An asparagine on one of the target's strands sits where two loops of the starting nanobody meet, with a glutamate and an aspartate to either side along the chain and arginines nearby. The target is a DNRLRE domain-containing protein from Syntrophomonadaceae, possibly just one domain of it.

Target: MATRISWTTGPIASSSDMSSIRILGLNNTSYTRQVSVRLYDLSFTPKRQIFNNTYSLRPFETLTVNLDVSNLEAWEAQASAFSSSVRFYVTGRSSDGRNRPGTTVMNSELIRF

Starting nanobody: EVQLQASGGGLVQAGGSLRLSCAASGRTSGLYAMAWFRQAPGKEREFVTAILLDGGRTSYTDSVKGRFTISRDNAKNTVYLEMNSLKPEDTAVYYCATTEVVIFGRKPTPDDYAYWGQGTQVTVSS

In silico complex, binder last:
């Protein structure tokens, strides 16, 4: 029985030229894995969940999820899976579809919780 | 709240050409892929072609390779389908679809796409 593992970006401030974020999930295992992705609006106390979806990834598949953050002042992204060999990456993106280096949370920077 | 408007269908003789367009409006900033599907009478909706909106990578079902070309206008949230060398078998309602979510390595299915246009009829006479 595999235990659910979760990761968070922690809080991220939006900027005027950030319109979306991109979340990648890689199933780096030989088994089909369930992968969950969540987004929170931090303008509320408690924080408000504004996205929550689960995907079934076949072995070695890559998930990409784009989420509109253009009307958020601050946000937190979370991801979960039942194996630490499912890896995640989060980046902010400008309106022209380019990654924003200052808002990239690489796999090693996500905090397990 | 994404709206898609497809247009450009019609009646054409075999060997002819048509150009379809699909314009996206509403909350488009998260859109990642746009695709065309088609549905012939009595058949299930099937994948035709897709394009990634920020990299331009395209894919085609085998039966249309070399005859159909998908392209995009980055400034207008619009994709086009150029259909050449049309055959009676291409007769169908063509639907455009879009999504924020892609799983790479899979054959596209209608369930992979979140937002759909009304469709436009293409009829190819023999």
């Amino acid at each position: 029985m595999a235990t659910r593992i979760s990761w968070t970006t922690g809080p991220i401030a939006s900027s005027s030229d950030m319109s979306s974020i991109r979340i990648l999930g890689l199933n780096n295992t030989s088994y089909t894995r369930q992968v969950s992705v969540r987004l929170y609006d931090l303008s509320f106390t408690p924080k408000r969940q504004i996205f929550n979806n689960t995907y079934s990834l076949r072995p070695f598949e890559t998930l990409t999820v784009n989420l509109d953050v253009s009307n958020l002042e601050a946000w937190e992204a979370q991801a979960s899976a039942f194996s630490s060999s499912v890896r995640f990456y989060v980046t902010g993106r400008s309106s022209d579809g380019r990654n924003r280096p200052g808002t990239t949370v690489m796999n090693s920077e996500l905090i397990r919780f | 709240e994404v709206q898609l408007q497809a247009s450009g269908g019609g009646l054409v003789q075999a060997g002819g050409s048509l150009r379809l367009s699909c314009a996206a409006s509403g909350r488009t900033s998260g859109l990642y892929a746009m695709a065309w599907f088609r549905q012939a009478p009595g058949k299930e909706r099937e994948f035709v072609t897709a394009i990634l909106l920020d990299g331009g990578r395209t894919s085609y079902t085998d039966s249309v390779k070399g005859r159909f070309t998908i392209s995009r206008d980055n400034a207008k949230n619009t994709v086009y389908l150029e259909m050449n060398s049309l055959k009676p078998e291409d007769t169908a309602v063509y639907y455009c679809a879009t999504t924020e979510v892609v799983i790479f390595g899979r054959k596209p299915t209608p369930d992979d796409y979140a937002y759909w246009g009304q469709g436009t009829q293409v009829t190819v006479s023999s």

All the structures and binding effects described here come from computation, not from experiment. Residues are numbered sequentially along each chain, not by an antibody scheme. Every change is in the binder, and each mutant is built on and compared with the current lead, initially the starting nanobody.

## R106Y

Problem: The binder's R106, in CDR3, forms a salt bridge with target E61 and hydrogen-bonds to the backbone of target S56, despite the like charge of target R58 nearby. What does R106Y do?

Solution: It is predicted to diminish binding greatly, and no reliable bound arrangement emerges. Tyrosine has no positive charge to offer E61, which probably explains the loss.

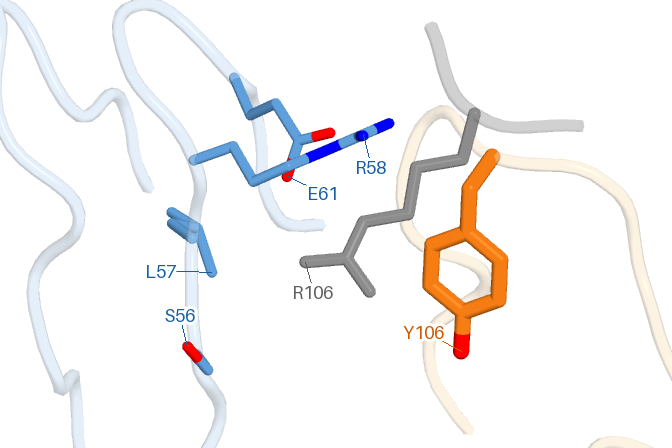
R106Y beside target S56, R58 and E61, with the old side chain gray, the new one orange and target residues blue. Dashes in these pictures mark polar contacts in a single prediction; a bond that most other predictions lack is treated as absent in the text.

## S29N and E100A

Problem: S29 in CDR1 hydrogen-bonds to target D68, while E100 in CDR3 rests against target N66 and pairs with its backbone. How do S29N and E100A fare?

Solution: The mutant ranks higher and becomes the current lead. N29 keeps the bond to D68, adds one to target S70 and nestles against target S19 and D68. A100 preserves the contacts with N66. The asparagine's longer reach may help, but neither change is tested alone.

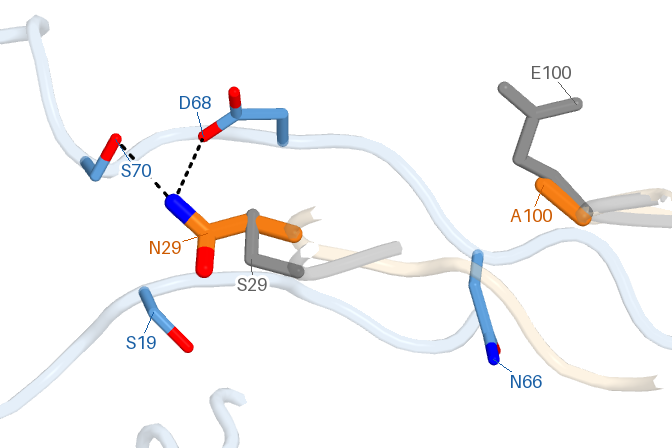
S29N and E100A with target S19, N66, D68 and S70.

## G30S and R106M

Problem: G30 in CDR1 makes a backbone hydrogen bond to target N66, and R106 pairs with target E61. What follows from G30S and R106M?

Solution: A large predicted loss follows, with no dependable model of the complex. Methionine is long and flexible like arginine but uncharged, so the missing salt bridge is a plausible cause.

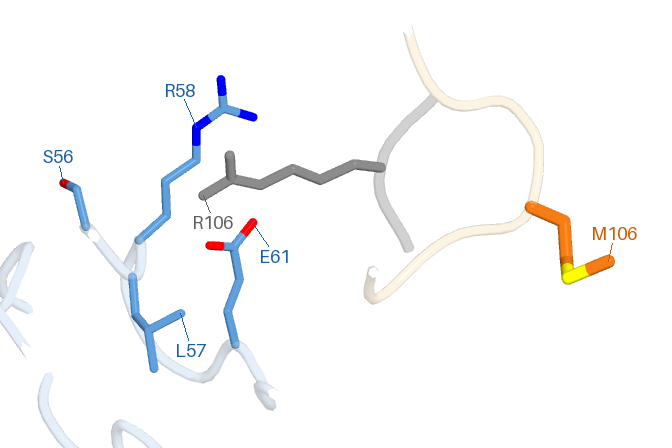
R106M, laid onto the earlier design's pose, near target S56, R58 and E61.

## A100V and R106Y

Problem: A100 pairs with the backbone of target N66, and R106 holds target S56 and E61. What happens with A100V and R106Y?

Solution: The mutant ranks far lower, and its placement on the target is uncertain. R106Y alone did the same to the starting design, so little can be learned about the valine.

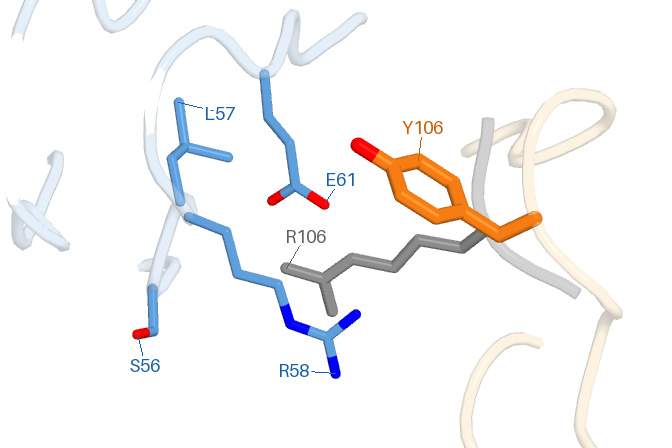
R106Y, laid onto the earlier design's pose, with target S56, L57, R58 and E61.

## G30S and Y32A

Problem: In CDR1, G30 bonds through its backbone to target N66, and Y32 lies against target R22 and T64. What is the effect of G30S and Y32A?

Solution: The pair is predicted to boost binding and is carried forward. S30 settles against target N66, L67 and D68, while A32 only grazes N66. The binder's N29 gains a backbone hydrogen bond to target R93, and its D54 and R106 lean on target R22 and R58 respectively, though A100 loosens against N66. Removing the ring may let the loops reseat, but the credit cannot be divided.

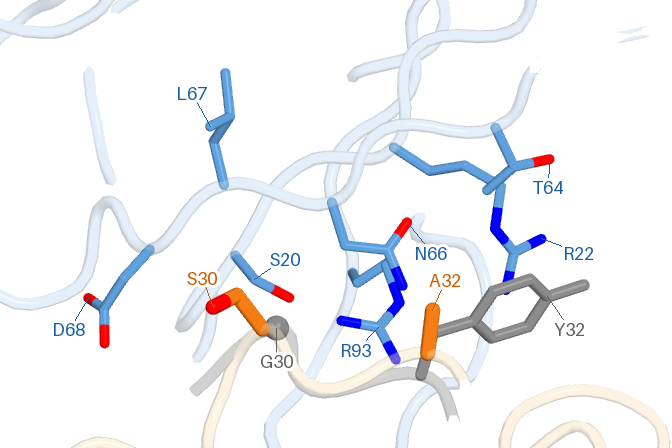
G30S and Y32A among target R22, T64, N66, L67 and D68.

## A100L and F104T

Problem: In CDR3, A100 and F104 pair with the backbones of target N66 and T62, and the F104 ring covers target T62 and T64. How do A100L and F104T compare?

Solution: They are predicted to impair binding. Both backbone pairings survive, and T104 adds a hydrogen bond to the T62 backbone, but it no longer covers either threonine. It may be too short, and L100 adds no contact in compensation.

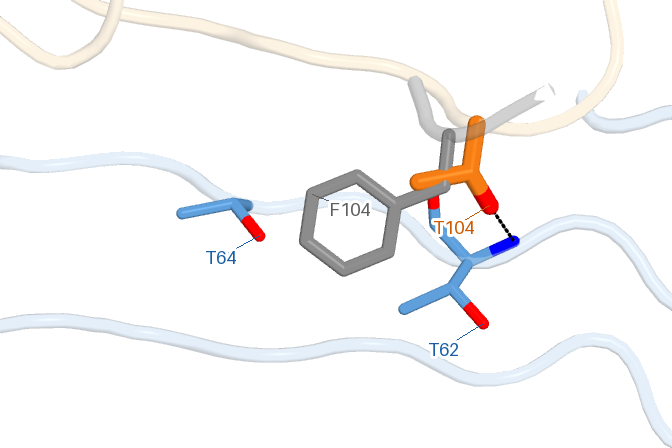
F104T opposite target T62 and T64.

## A100Y and I103V

Problem: A100 meets the backbone of target N66, and I103 in CDR3 fits against target L57, E61 and L63. What comes of A100Y and I103V?

Solution: This mutant is predicted to be strongly deleterious. V103 loses L63, and Y100 keeps only the backbone pairing. In CDR1, N29 lets go of target R93, and S30 trades contact with target D68 for a backbone bond to N66. Reduced hydrophobic contact or poorly accommodated tyrosine could contribute, though the contacts do not clearly explain so large a drop.

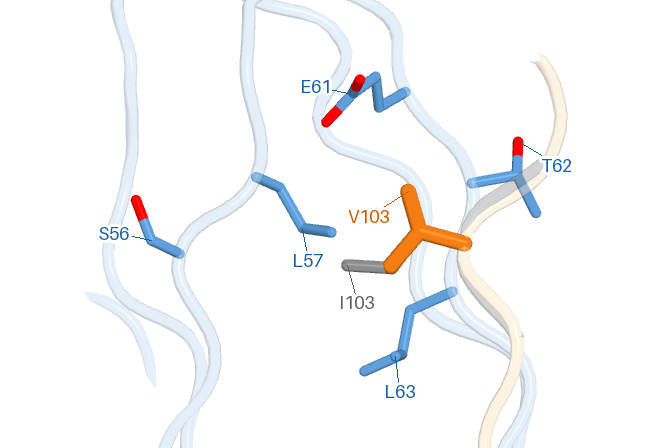
I103V beside target L57, E61 and L63.

## N29E and D54S

Problem: N29 contacts target S19, D68 and R93, while D54 in CDR2 forms salt bridges with target R22 and R93. Where do N29E and D54S leave the design?

Solution: It ranks lower. E29 loses its hydrogen bonds and brings a negative charge close to D68, while S54 offers only a hydrogen bond to R22. Both changes seem to worsen the charge match.

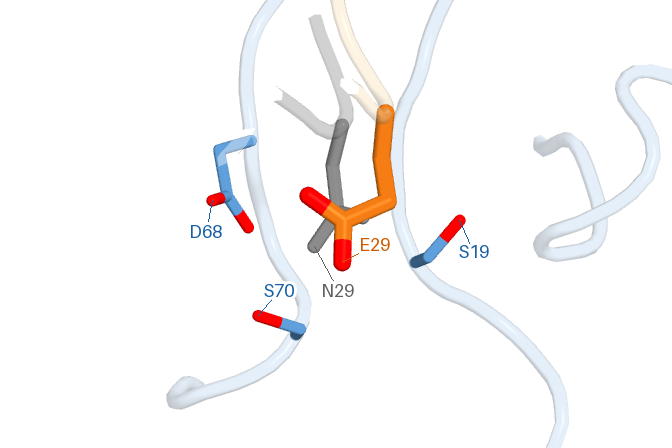
N29E near target S19, D68 and S70.

## L31R and D54L

Problem: L31 in CDR1 lightly brushes target N66 and R93, and D54 pairs with target R22 and R93. What do L31R and D54L bring?

Solution: They bring a large predicted loss. R31 makes a backbone hydrogen bond to N66, but L54 merely skims target R22 and G97. The likely cost is the lost salt bridges, perhaps compounded by a new positive charge near the target's arginines.

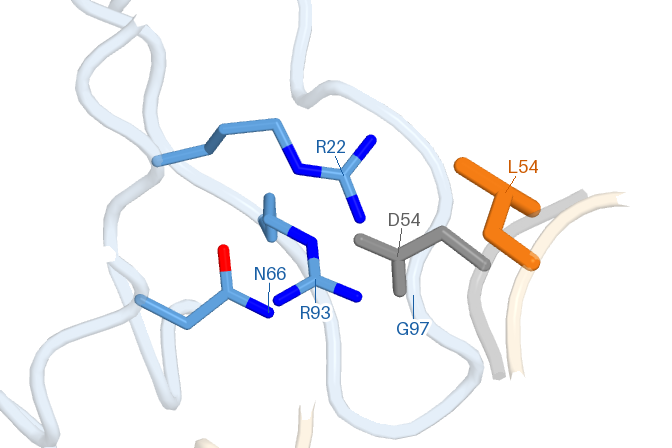
D54L with target R22, R93 and G97.

## D54H and V101M

Problem: D54 engages target R22 and R93, and V101 in CDR3 sits against target Y55 and V65. How does the design respond to D54H and V101M?

Solution: The changes are predicted to impair binding severely. H54 hydrogen-bonds to R22 but forms no salt bridge, and M101 keeps Y55 while shifting from V65 to target L63. The binder's N29 and R106 also lose contacts. Lost charge pairing and an altered hydrophobic fit may both matter.

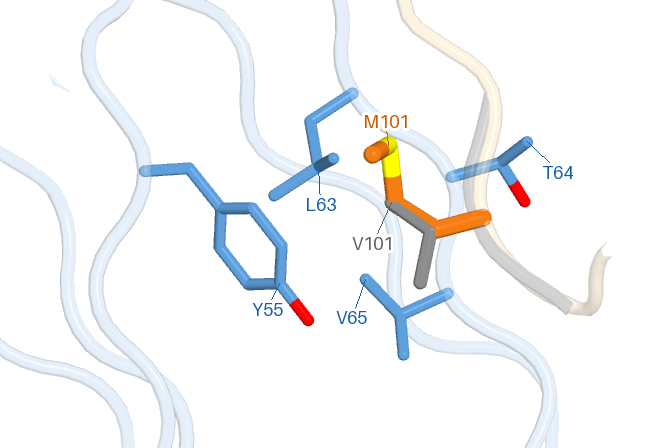
V101M against target Y55, L63 and V65.

## D54G and V101I

Problem: D54 again faces target R22 and R93, and V101 touches target Y55 and V65. What about D54G and V101I?

Solution: The result is a predicted loss. I101 retains both hydrophobic partners, whereas G54 hardly reaches R22, and N29 loses its bond to R93. The missing carboxylate is the more likely cause.

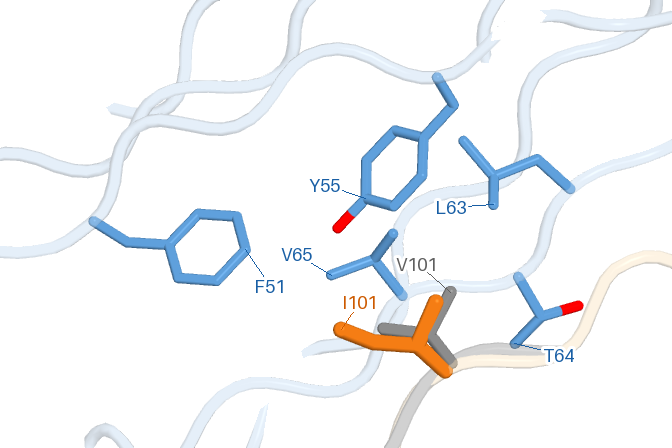
V101I with target Y55 and V65.

## D54E and R106F

Problem: D54 forms salt bridges with target R22 and R93, and R106 forms one with target E61. What do D54E and R106F do?

Solution: The mutant ranks far lower. E54 keeps its salt bridges, but F106 makes only glancing contact with target R58 and E61, and the binder's F104 loosens against target T62. This points to the loss of arginine, without proving that E54 is harmless.

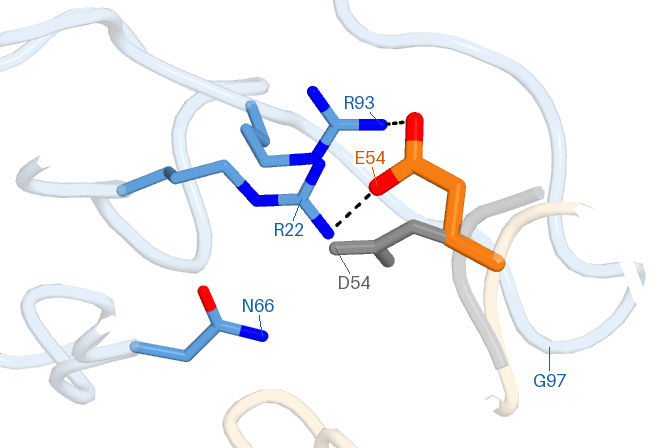
D54E facing target R22 and R93.

## F104H

Problem: F104 pairs with the backbone of target T62 and lays its ring across target T62 and T64. What is the effect of F104H?

Solution: This single change is predicted to be beneficial, and the mutant becomes the current lead. H104 keeps its contacts with T62 and hydrogen-bonds to T64, although the binder's I103 slips off target L63. A polar ring appears to suit these threonines, covering one while bonding to the other.

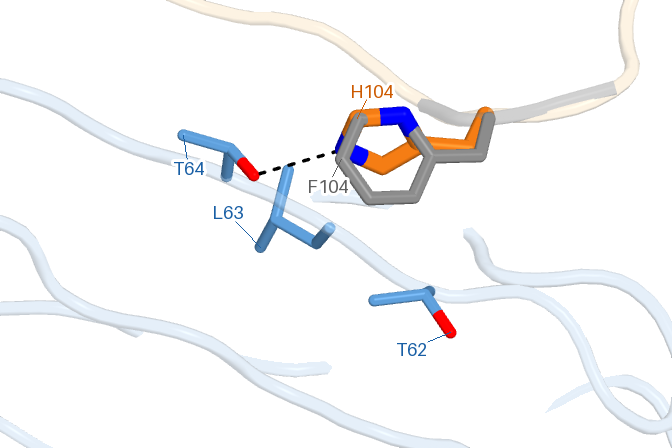
F104H beside target T62 and T64.

## V102L and R106N

Problem: V102 in CDR3 pairs with the backbone of target T64, and R106 contacts target S56, R58 and E61. How do V102L and R106N fare?

Solution: They are predicted to diminish binding sharply. L102 preserves the backbone pairing, but N106 scarcely meets R58 and E61 and loses the bond to S56. Polarity without arginine's length and charge seems insufficient.

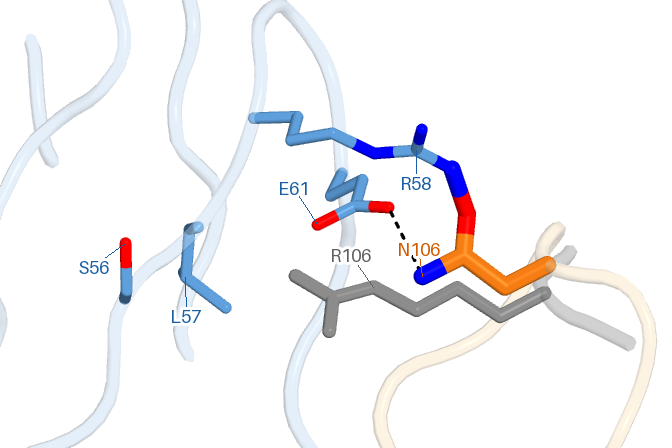
R106N near target S56, R58 and E61.

## N29S and A100E

Problem: N29 now hydrogen-bonds to target S19, S20, D68 and R93, and A100 pairs with the backbone of target N66. What happens when N29S and A100E restore the starting residues?

Solution: The pair is predicted to be neutral, and the current lead stays. S29 keeps the bonds to S20, D68 and R93, and E100 keeps the backbone pairing. The earlier gain at these positions may depend on the surrounding residues, which have since changed.

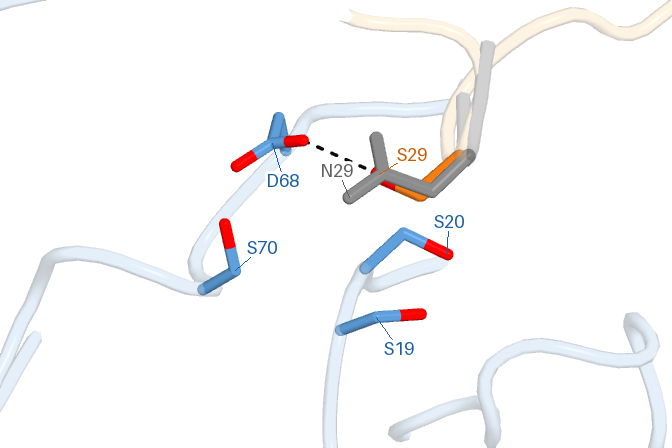
N29S with target S19, S20 and D68.

## D54G and H104L

Problem: D54 pairs with target R22 and R93, while H104 rests on target T62 and hydrogen-bonds to target T64. What follows from D54G and H104L?

Solution: The mutant ranks lower. G54 forfeits the salt bridges, and L104 still touches T62 but cannot bond to T64. The binder's N29 and R106 lose contacts too. Each change removes a polar interaction, so both may contribute.

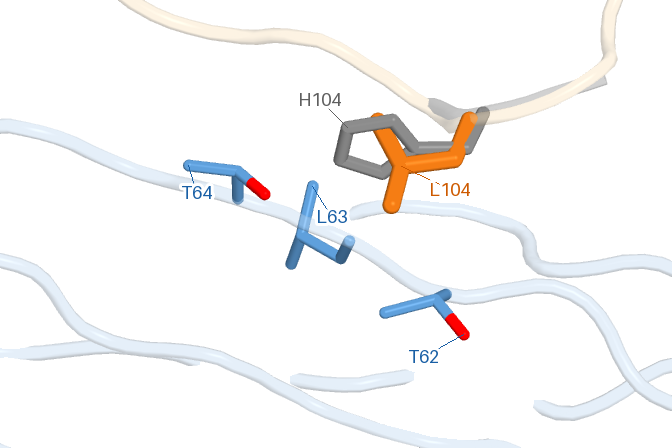
H104L opposite target T62 and T64.

## N29Q and V102F

Problem: N29 hydrogen-bonds to target S19, S20, D68 and R93, and V102 pairs with the backbone of target T64. What do N29Q and V102F yield?

Solution: They yield a predicted loss. F102 keeps the pairing and adds contact with T64, but Q29 lies against S19 and D68 without any of the hydrogen bonds. Glutamine may be too long for this spot.

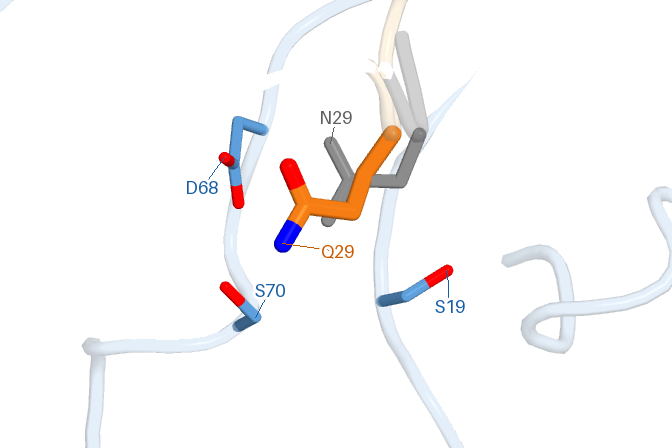
N29Q beside target S19 and D68.

## The overall best design

The best design carries S29N, G30S, Y32A, E100A and F104H. It ranks far higher than the start, and its interface is predicted with confidence.

Final nanobody: EVQLQASGGGLVQAGGSLRLSCAASGRTNSLAAMAWFRQAPGKEREFVTAILLDGGRTSYTDSVKGRFTISRDNAKNTVYLEMNSLKPEDTAVYYCATTAVVIHGRKPTPDDYAYWGQGTQVTVSS

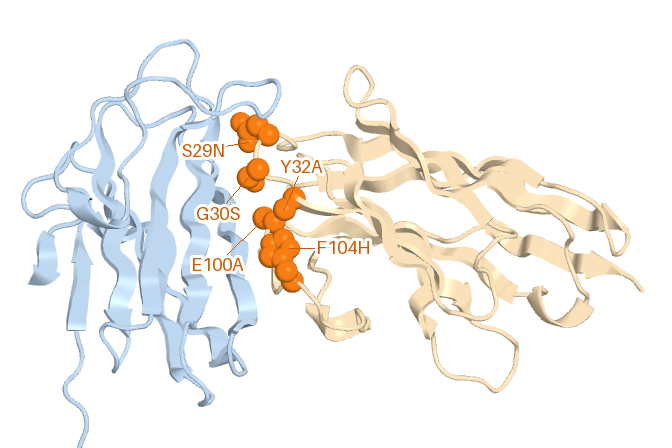
The final complex, with the target pale blue, the binder pale orange and side chains that differ from the start as orange spheres.

## What this target wants

The predictions favor a CDR3 that runs along the target's strand, with binder positions 100, 102 and 104 pairing with the backbones of target N66, T64 and T62. Between them, V101 and I103 supply branched hydrophobic side chains for target Y55, V65 and L57. Histidine is favored at 104, where it can bond to T64. Alanine or glutamate appears acceptable at 100.

Charged residues flank this pairing. Arginine at binder position 106, facing target E61, is the clearest preference, since every mutant lacking it ranks far lower. Aspartate at 54 suits target R22 and R93, although it is never changed alone. In CDR1, the models favor asparagine or serine at 29 to bond with target D68, and serine at 30 together with alanine at 32. The binder's R27 keeps its salt bridge to D68 but is untested.

The predictions argue against removing the charge at 106 or 54. More tentatively, because these changes come in pairs, they disfavor a long or acidic residue at 29, bulky hydrophobic residues at 100 or 102, and a shorter side chain at 103.